Researcher: The binder covers a patch of helices and loops on bacterial ribosomal RNA large subunit methyltransferase H, where hydrophobic side chains lie among charged ones.

The target sequence is: MDLGIISIGKLKSGPLQELQNDYKKRILKLGKNIGINDLQIKEGFISKKKSVNERKVEEGQFFEKNLNGENYNIFLDETGDQFNSLEISDLLSNKLQDSSKIDFFIGGPDGFEKETLNHSDKLISFGKVTWPHMLLRVMLLEQLYRGITIIKNHPYHRN

The starting minibinder, our first parent sequence, is: DDDDDDDDADLMRRILKAVLKAYGVDLDEEQIEVILEEIVKGGLDGDEIWRRAGELAERMKRNR

In silico complex, binder last:
């Protein structure tokens, strides 16, 4: 199984990028034992267009370019089902059985265009707190690692 | 001064610092450790760490 993260926004050198890199290493090291072979992170530019709709459309071109309908496509959107670490673990376990590729999509500050969301197989959210959009990628990576630790019964996750 | 060879605790500390920095909140190392200990007492699931850090950061930003 391969994992992809397709995200608007480039992380600068600093604490968030370091956390991204650390969790990517942890996911690949521990995930190898359960059949996770690769994790790719693709970054798109935040649109500088003046209107919200124009920004969403321009950012949507990046998502369309990187969308593969044969993969399981998950969009992080506030209207999605609120997922916790156990639900991430269940998702990973189920998809490991069929060797699917899972792609996670993270929008820019304005969210996704409706046409873009229509390509989703699943919409998820990380709760009601408004997050700076750059944190969402690190949150997703932490949740993926925690989900793998649950599958492996690794002590990182504690009830 | 802190024996934290436990990579997990270091990651949680770094998450808390990153969230607070993203909201423009500046705390010293002692304050960070007190908050981290409170979060850990409630369990180390991903929802709890992120939720508590985010709520704290929002309250402190509003009180600036």
């Amino acid at each position: 199984m391969d994992l992809g993260i397709i995200s608007i926004g480039k992380l600068k050198s600093g604490p968030l990028q370091e956390l991204q890199n650390d969790y990517k290493k942890r996911i690949l090291k521990l995930g190898k034992n359960i059949g996770i072979n690769d994790l790719q992170i693709k970054e798109g530019f935040i649109s500088k267009k003046k209107s919200v709709n124009e920004r969403k459309v321009e950012e949507g071109q990046f998502f369309e370019k990187n969308l593969n309908g044969e993969n399981y496509n998950i969009f992080l959107d506030e209207t999605g089902d609120q997922f916790n670490s156990l639900e991430i673990s269940d998702l990973l376990s189920n998809k490991l059985q069929d060797s699917s590729k899972i792609d996670f999509f993270i929008g820019g500050p304005d969210g996704f265009e409706k046409e873009t969301l229509n390509h989703s197989d699943k919409l998820i959210s990380f709760g009601k707190v408004t997050w700076p959009h750059m944190l969402l990628r690190v949150m997703l990576l932490e949740q993926l690692y925690r989900g793998i630790t649950i599958i492996k019964n690794h002590p990182y996750h504690r009830n | 001064d802190d024996d934290d060879d436990d990579d997990d605790a270091d990651l949680m500390r770094r998450i808390l610092k990153a969230v607070l920095k993203a909201y423009g909140v500046d705390l010293d190392e002692e304050q960070i450790e007190v908050i981290l200990e409170e979060i850990v007492k409630g369990g180390l699931d991903g929802d709890e760490i992120w939720r508590r850090a985010g709520e704290l950061a929002e309250r402190m930003k509003r009180n600036r």

How do they meet?

Modeller: Every structure and outcome here is computed, not measured. On the binder's first helix, Leu11 and Ile15 lie against target Tyr23, while Asp7 and Asp8 pair with target Arg26. On its third helix, Trp50 nestles among target Trp131, Val138, Met139 and Glu142, hydrogen bonding to the glutamate.

Researcher: What does A22S+D45T do?

Modeller: Predicted affinity hardly changes. Binder Ser22 keeps target Pro132 but loses Leu135, while Thr45 in a binder loop reaches target Asn159. Neither mutation is kept.

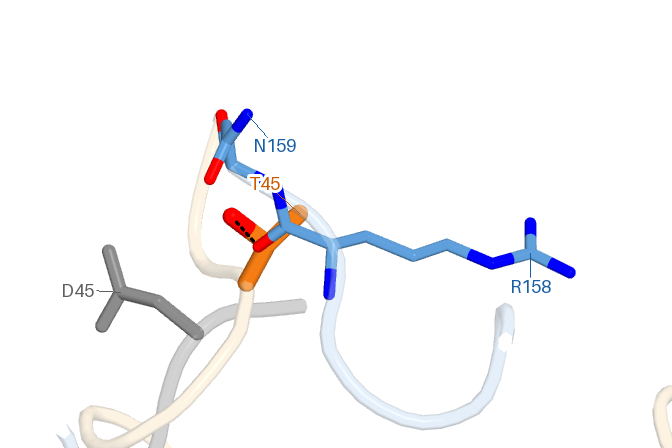
D45T beside target Arg158 and Asn159, with the old side chain gray, the new one orange and target residues blue. Only one of the repeated predictions is pictured each time, with dashes for its possible hydrogen bonds; some don't hold up in repeat predictions, and the text doesn't count them.

Researcher: And A22S+G42N+D47S?

Modeller: The predicted effect is neutral, so the parent sequence stays. Binder Ser22 now keeps target Leu135 instead, position 42 still has no steady partner, and Ser47 gives up the aspartate's contact with target Asn84.

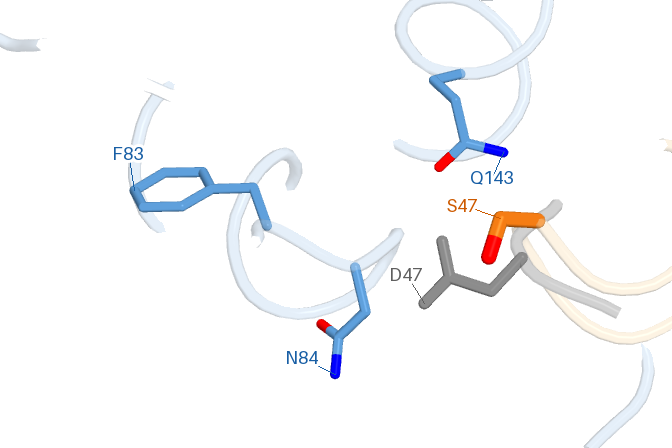
D47S with target Phe83, Asn84 and Gln143.

Researcher: What about L44I+W50V?

Modeller: Predicted affinity falls, and the variant is dropped. It cannot be placed reliably on the target, so its contacts are unknown. Valine probably cannot fill the space of binder Trp50, though the loop mutation may contribute.

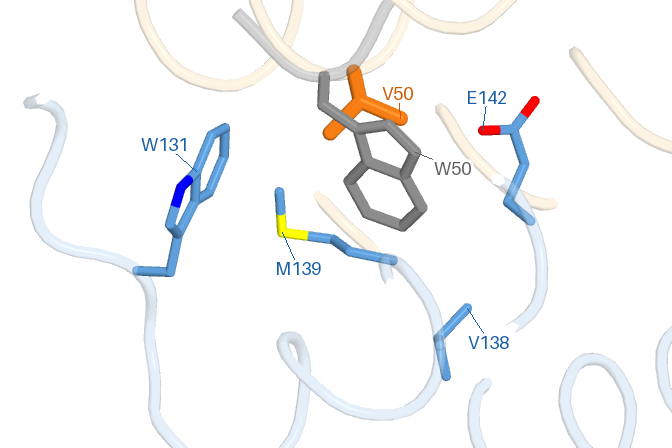
W50V with target Trp131, Val138, Met139 and Glu142.

Researcher: How does I15V+L44F fare?

Modeller: The predicted effect is negative. Binder Val15 still meets target Leu19 and Tyr23, and Phe44 only grazes target Arg158, as leucine does. The smaller valine may fill its hydrophobic site less well, but neither mutation is isolated, and neither is kept.

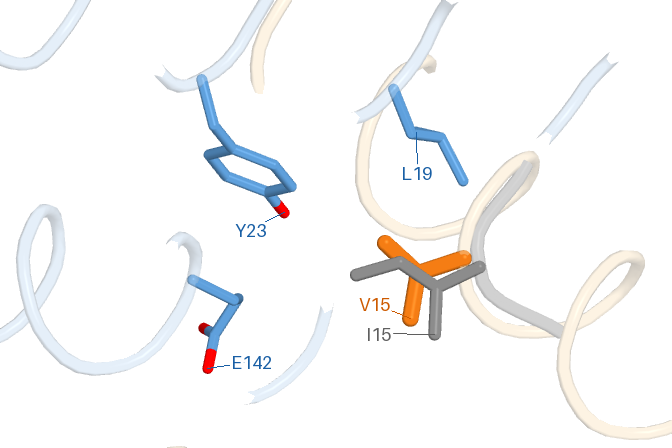
I15V with target Leu19, Tyr23 and Glu142.

Researcher: And D4M+I15L+D47S?

Modeller: Predicted affinity rises, making this the parent sequence. Binder Met4 rests against target Tyr156, where aspartate has no steady partner. Binder Leu15 keeps target Leu19 and trades Tyr23 for Met139 and Glu142, while Ser47 leaves target Asn84. The pose shifts, and binder Asp8 gains a hydrogen bond to target Tyr145. Leucine branches farther from the backbone than isoleucine and may fit better, though the gain belongs to the trio.

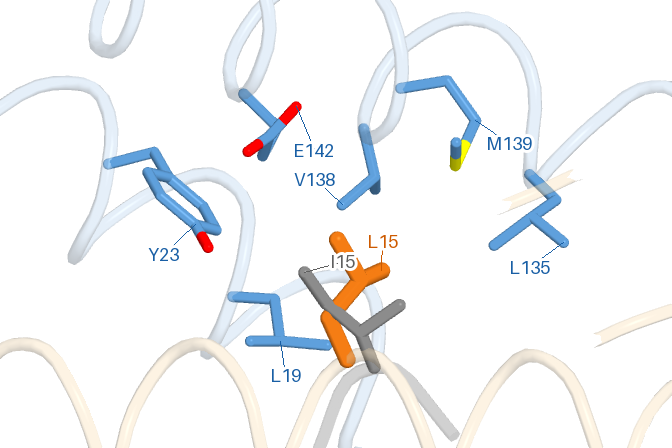
I15L with target Leu19, Tyr23, Met139 and Glu142.

Researcher: What comes of V40Y+D45L+W50F?

Modeller: It lowers predicted affinity and is discarded. Binder Tyr40 gains contact with target Arg158, but Leu45 loses the aspartate's hydrogen bond to the target Ser85 backbone. Binder Phe50, smaller and lacking the indole NH, keeps target Trp131 but loses Met139 and Glu142, a plausible cost.

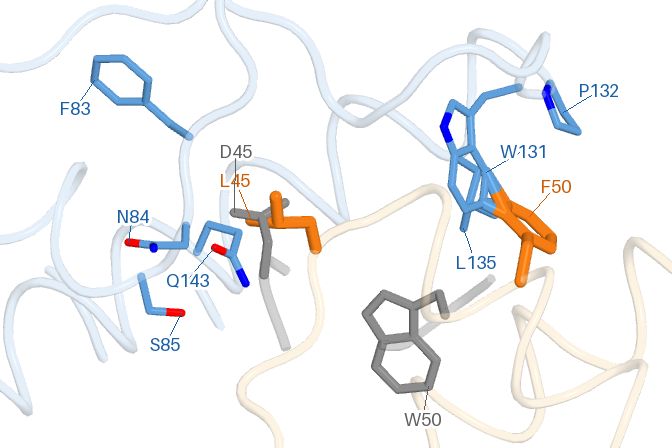
W50F and D45L with target Asn84, Ser85 and Trp131.

Researcher: What about D7E+D45P?

Modeller: Predicted affinity holds level, and the parent sequence stands. Binder Glu7 preserves the salt bridge to target Arg26. Binder Pro45 stays against target Asn84 without bonding to Ser85, suggesting that bond is dispensable.

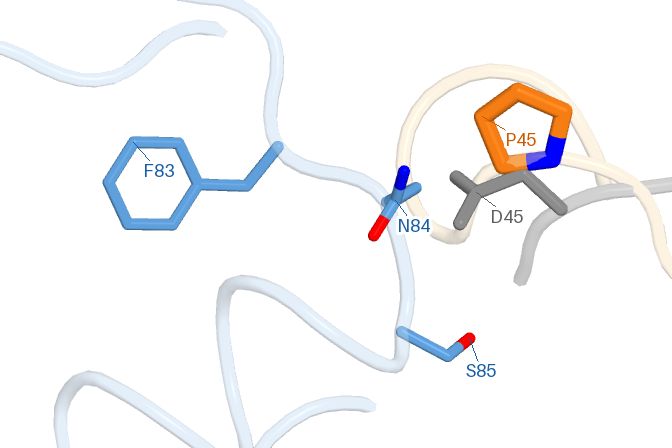
D45P with target Phe83, Asn84 and Ser85.

Researcher: And A18G+A22G?

Modeller: The predicted effect is negligible, and neither is adopted. Binder position 18 only skims the target either way, and Gly22 loosens the contact with target Pro132. These methyl groups seem to contribute little.

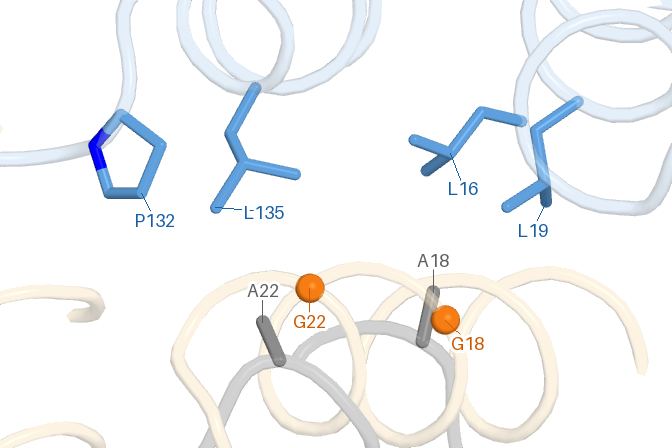
A18G and A22G with target Leu16, Leu19, Pro132 and Leu135.

Researcher: How does M4S+L11F+E48M do?

Modeller: Predicted affinity falls, so it is set aside. Binder Ser4 loses methionine's contact with target Tyr156, and Met48 finds no steady partner. Binder Phe11 touches target Asp22, Tyr23 and Arg26, just as leucine does. The lost methionine or the bulkier ring could be responsible.

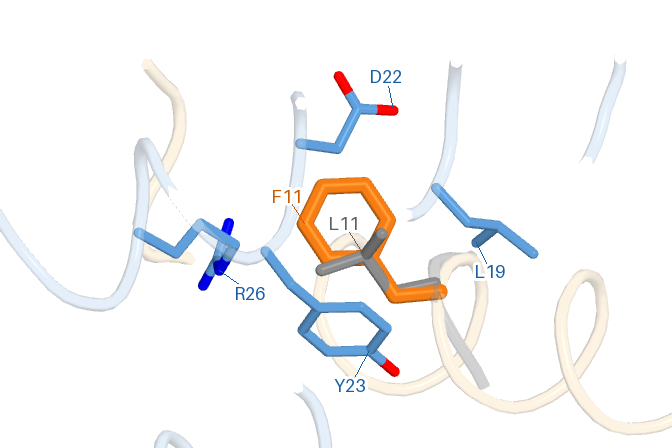
L11F with target Leu19, Asp22, Tyr23 and Arg26.

Researcher: And L11Y+V40A+K41G?

Modeller: The predicted effect is negative, leaving the parent sequence unchanged. Binder Tyr11 keeps leucine's neighbours, and positions 40 and 41 have only faint contact with target Arg158 to lose, though Val19 parts from target Leu135. The contacts explain little; the ring may fit poorly, or glycine may weaken the binder's second helix.

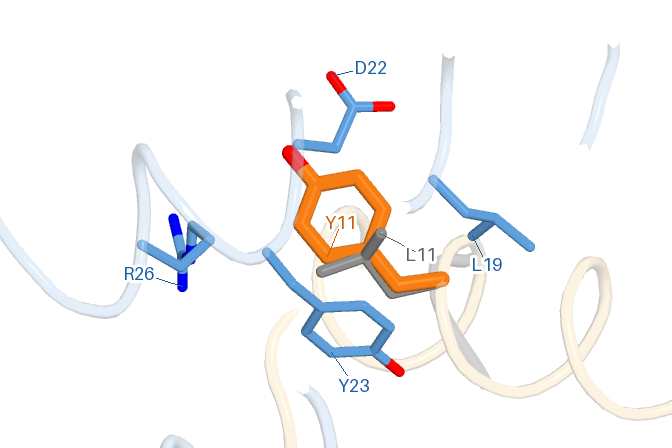
L11Y with target Leu19, Asp22, Tyr23 and Arg26.

Researcher: What does L15N+S47T do?

Modeller: Predicted affinity falls, and both are dropped. Binder Asn15 hydrogen bonds to target Tyr23, and Thr47 to the target Phe83 backbone, but leucine's contacts with target Met139 and Glu142 vanish. New hydrogen bonds probably do not repay putting a polar amide in a largely hydrophobic site.

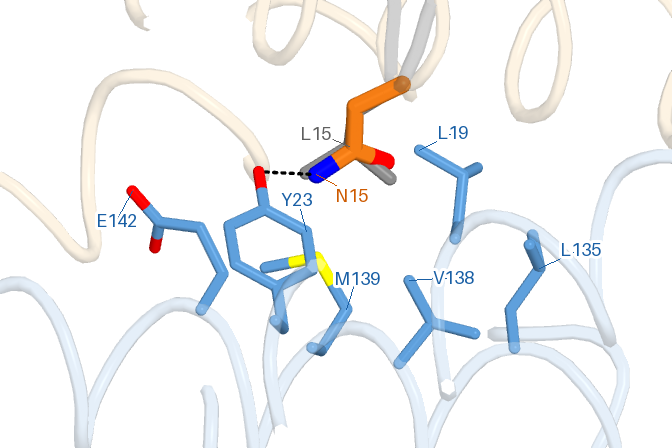
L15N with target Leu19, Tyr23, Met139 and Glu142.

Researcher: What about R14H+K41W?

Modeller: There is little change in predicted affinity, so the parent sequence stays. Binder His14 loses arginine's salt bridge to target Asp22, and Trp41 finds no lasting contact. That bridge appears not to be essential.

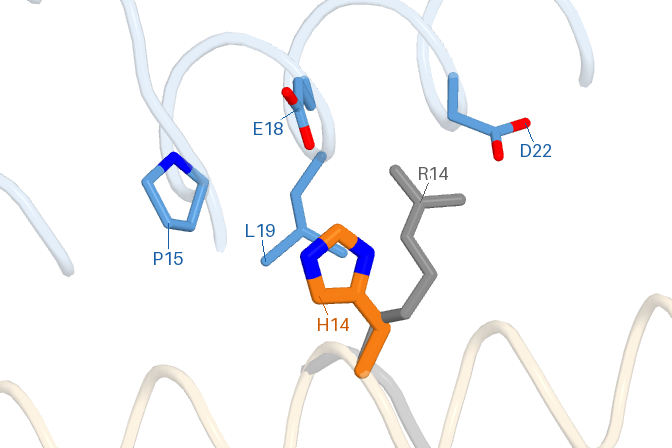
R14H with target Glu18, Leu19 and Asp22.

Researcher: And D45T+G54V?

Modeller: The predicted effect is positive, and both enter the parent sequence. Binder Thr45 keeps target Asn84 but loses the Ser85 bond, and Val54, like glycine, has no steady target contact. Elsewhere, binder Met12 gains target Glu142 as Trp50 loses it, and Leu15 reaches target Val138. The mutated residues' contacts do not explain the gain, though replacing glycine may steady the third helix.

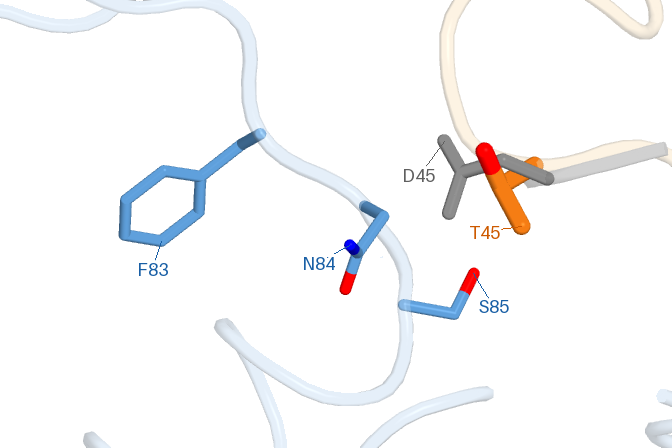
D45T with target Phe83, Asn84 and Ser85.

Researcher: How does L44S+G46A fare?

Modeller: Predicted affinity falls, and neither is retained. Binder Ala46 presses closer to target Gln143, while Ser44 brushes target Asn84 and Ser85 instead of His157. This binder loop may need glycine's flexibility or leucine's bulk to hold its shape.

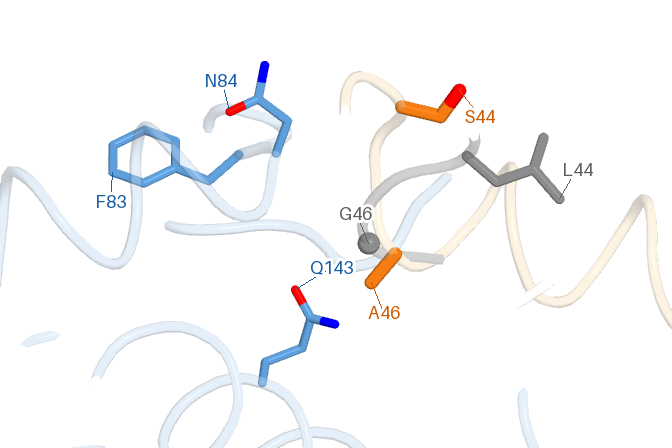
G46A and L44S with target Phe83, Asn84 and Gln143.

Researcher: What comes of L11Y+W50K?

Modeller: Predicted affinity falls sharply, and the variant is rejected. No dependable pose emerges. Lysine would put a charge where binder Trp50 meets the nonpolar target Trp131 and Met139, but L11Y also appears in an earlier losing variant and may share the blame.

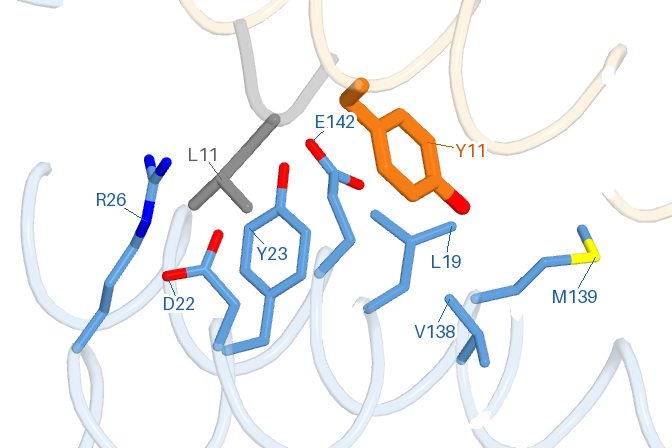
L11Y with target Leu19, Asp22, Tyr23 and Arg26.

Researcher: And Y23Q+R51E?

Modeller: Predicted affinity rises, and both are carried forward. Binder Gln23 keeps target Trp131 but gives up tyrosine's contact with target Val129 and its bond to the Thr130 backbone. Binder Glu51 hydrogen bonds to the target Lys128 backbone, whereas arginine only grazes that loop. An acid may suit the lysine's surroundings better, although the two mutations are not separated.

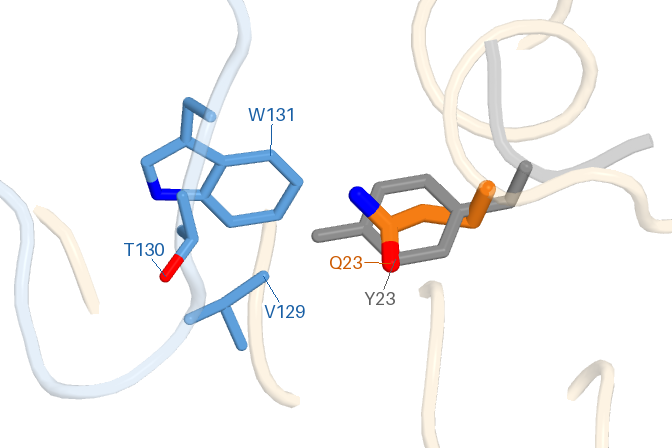
Y23Q with target Val129, Thr130 and Trp131.

Researcher: Which design is best overall?

Modeller: The one carrying D4M+I15L+Y23Q+D45T+D47S+R51E+G54V, with predicted affinity far above the start.

Its sequence is: DDDMDDDDADLMRRLLKAVLKAQGVDLDEEQIEVILEEIVKGGLTGSEIWERAVELAERMKRNR

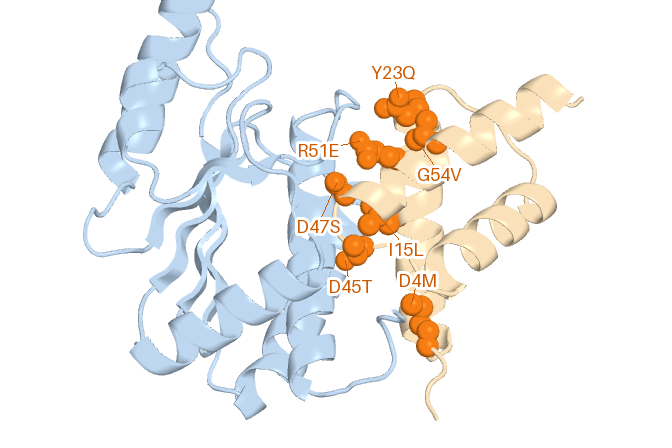
The final complex, with the target pale blue, the binder pale orange and side chains that differ from the start as orange spheres.

Researcher: What does this target want from a binder?

Modeller: The predictions favor a hydrophobic centre, though every variant combines mutations, so individual roles are inferred. They favor binder Trp50 against target Trp131 and Met139, binder Leu15 against target Leu19 and Val138, and binder Leu11 beside target Tyr23. Binder Met4 and Met12 cover target Tyr156, and in the final model Val54 also reaches target Trp131.

Around that centre they favor polar partners: binder Asp8 for target Arg26 and Tyr145, Glu51 for the target Lys128 backbone, and small hydroxyl side chains at binder 45 and 47 for target Ser85 and Gln82. Binder positions 14, 18 and 22 look tolerant. The predictions argue against smaller or charged replacements at binder 50, smaller or polar ones at 15, aromatic rings at 11, and disturbing the loop at Leu44 and Gly46.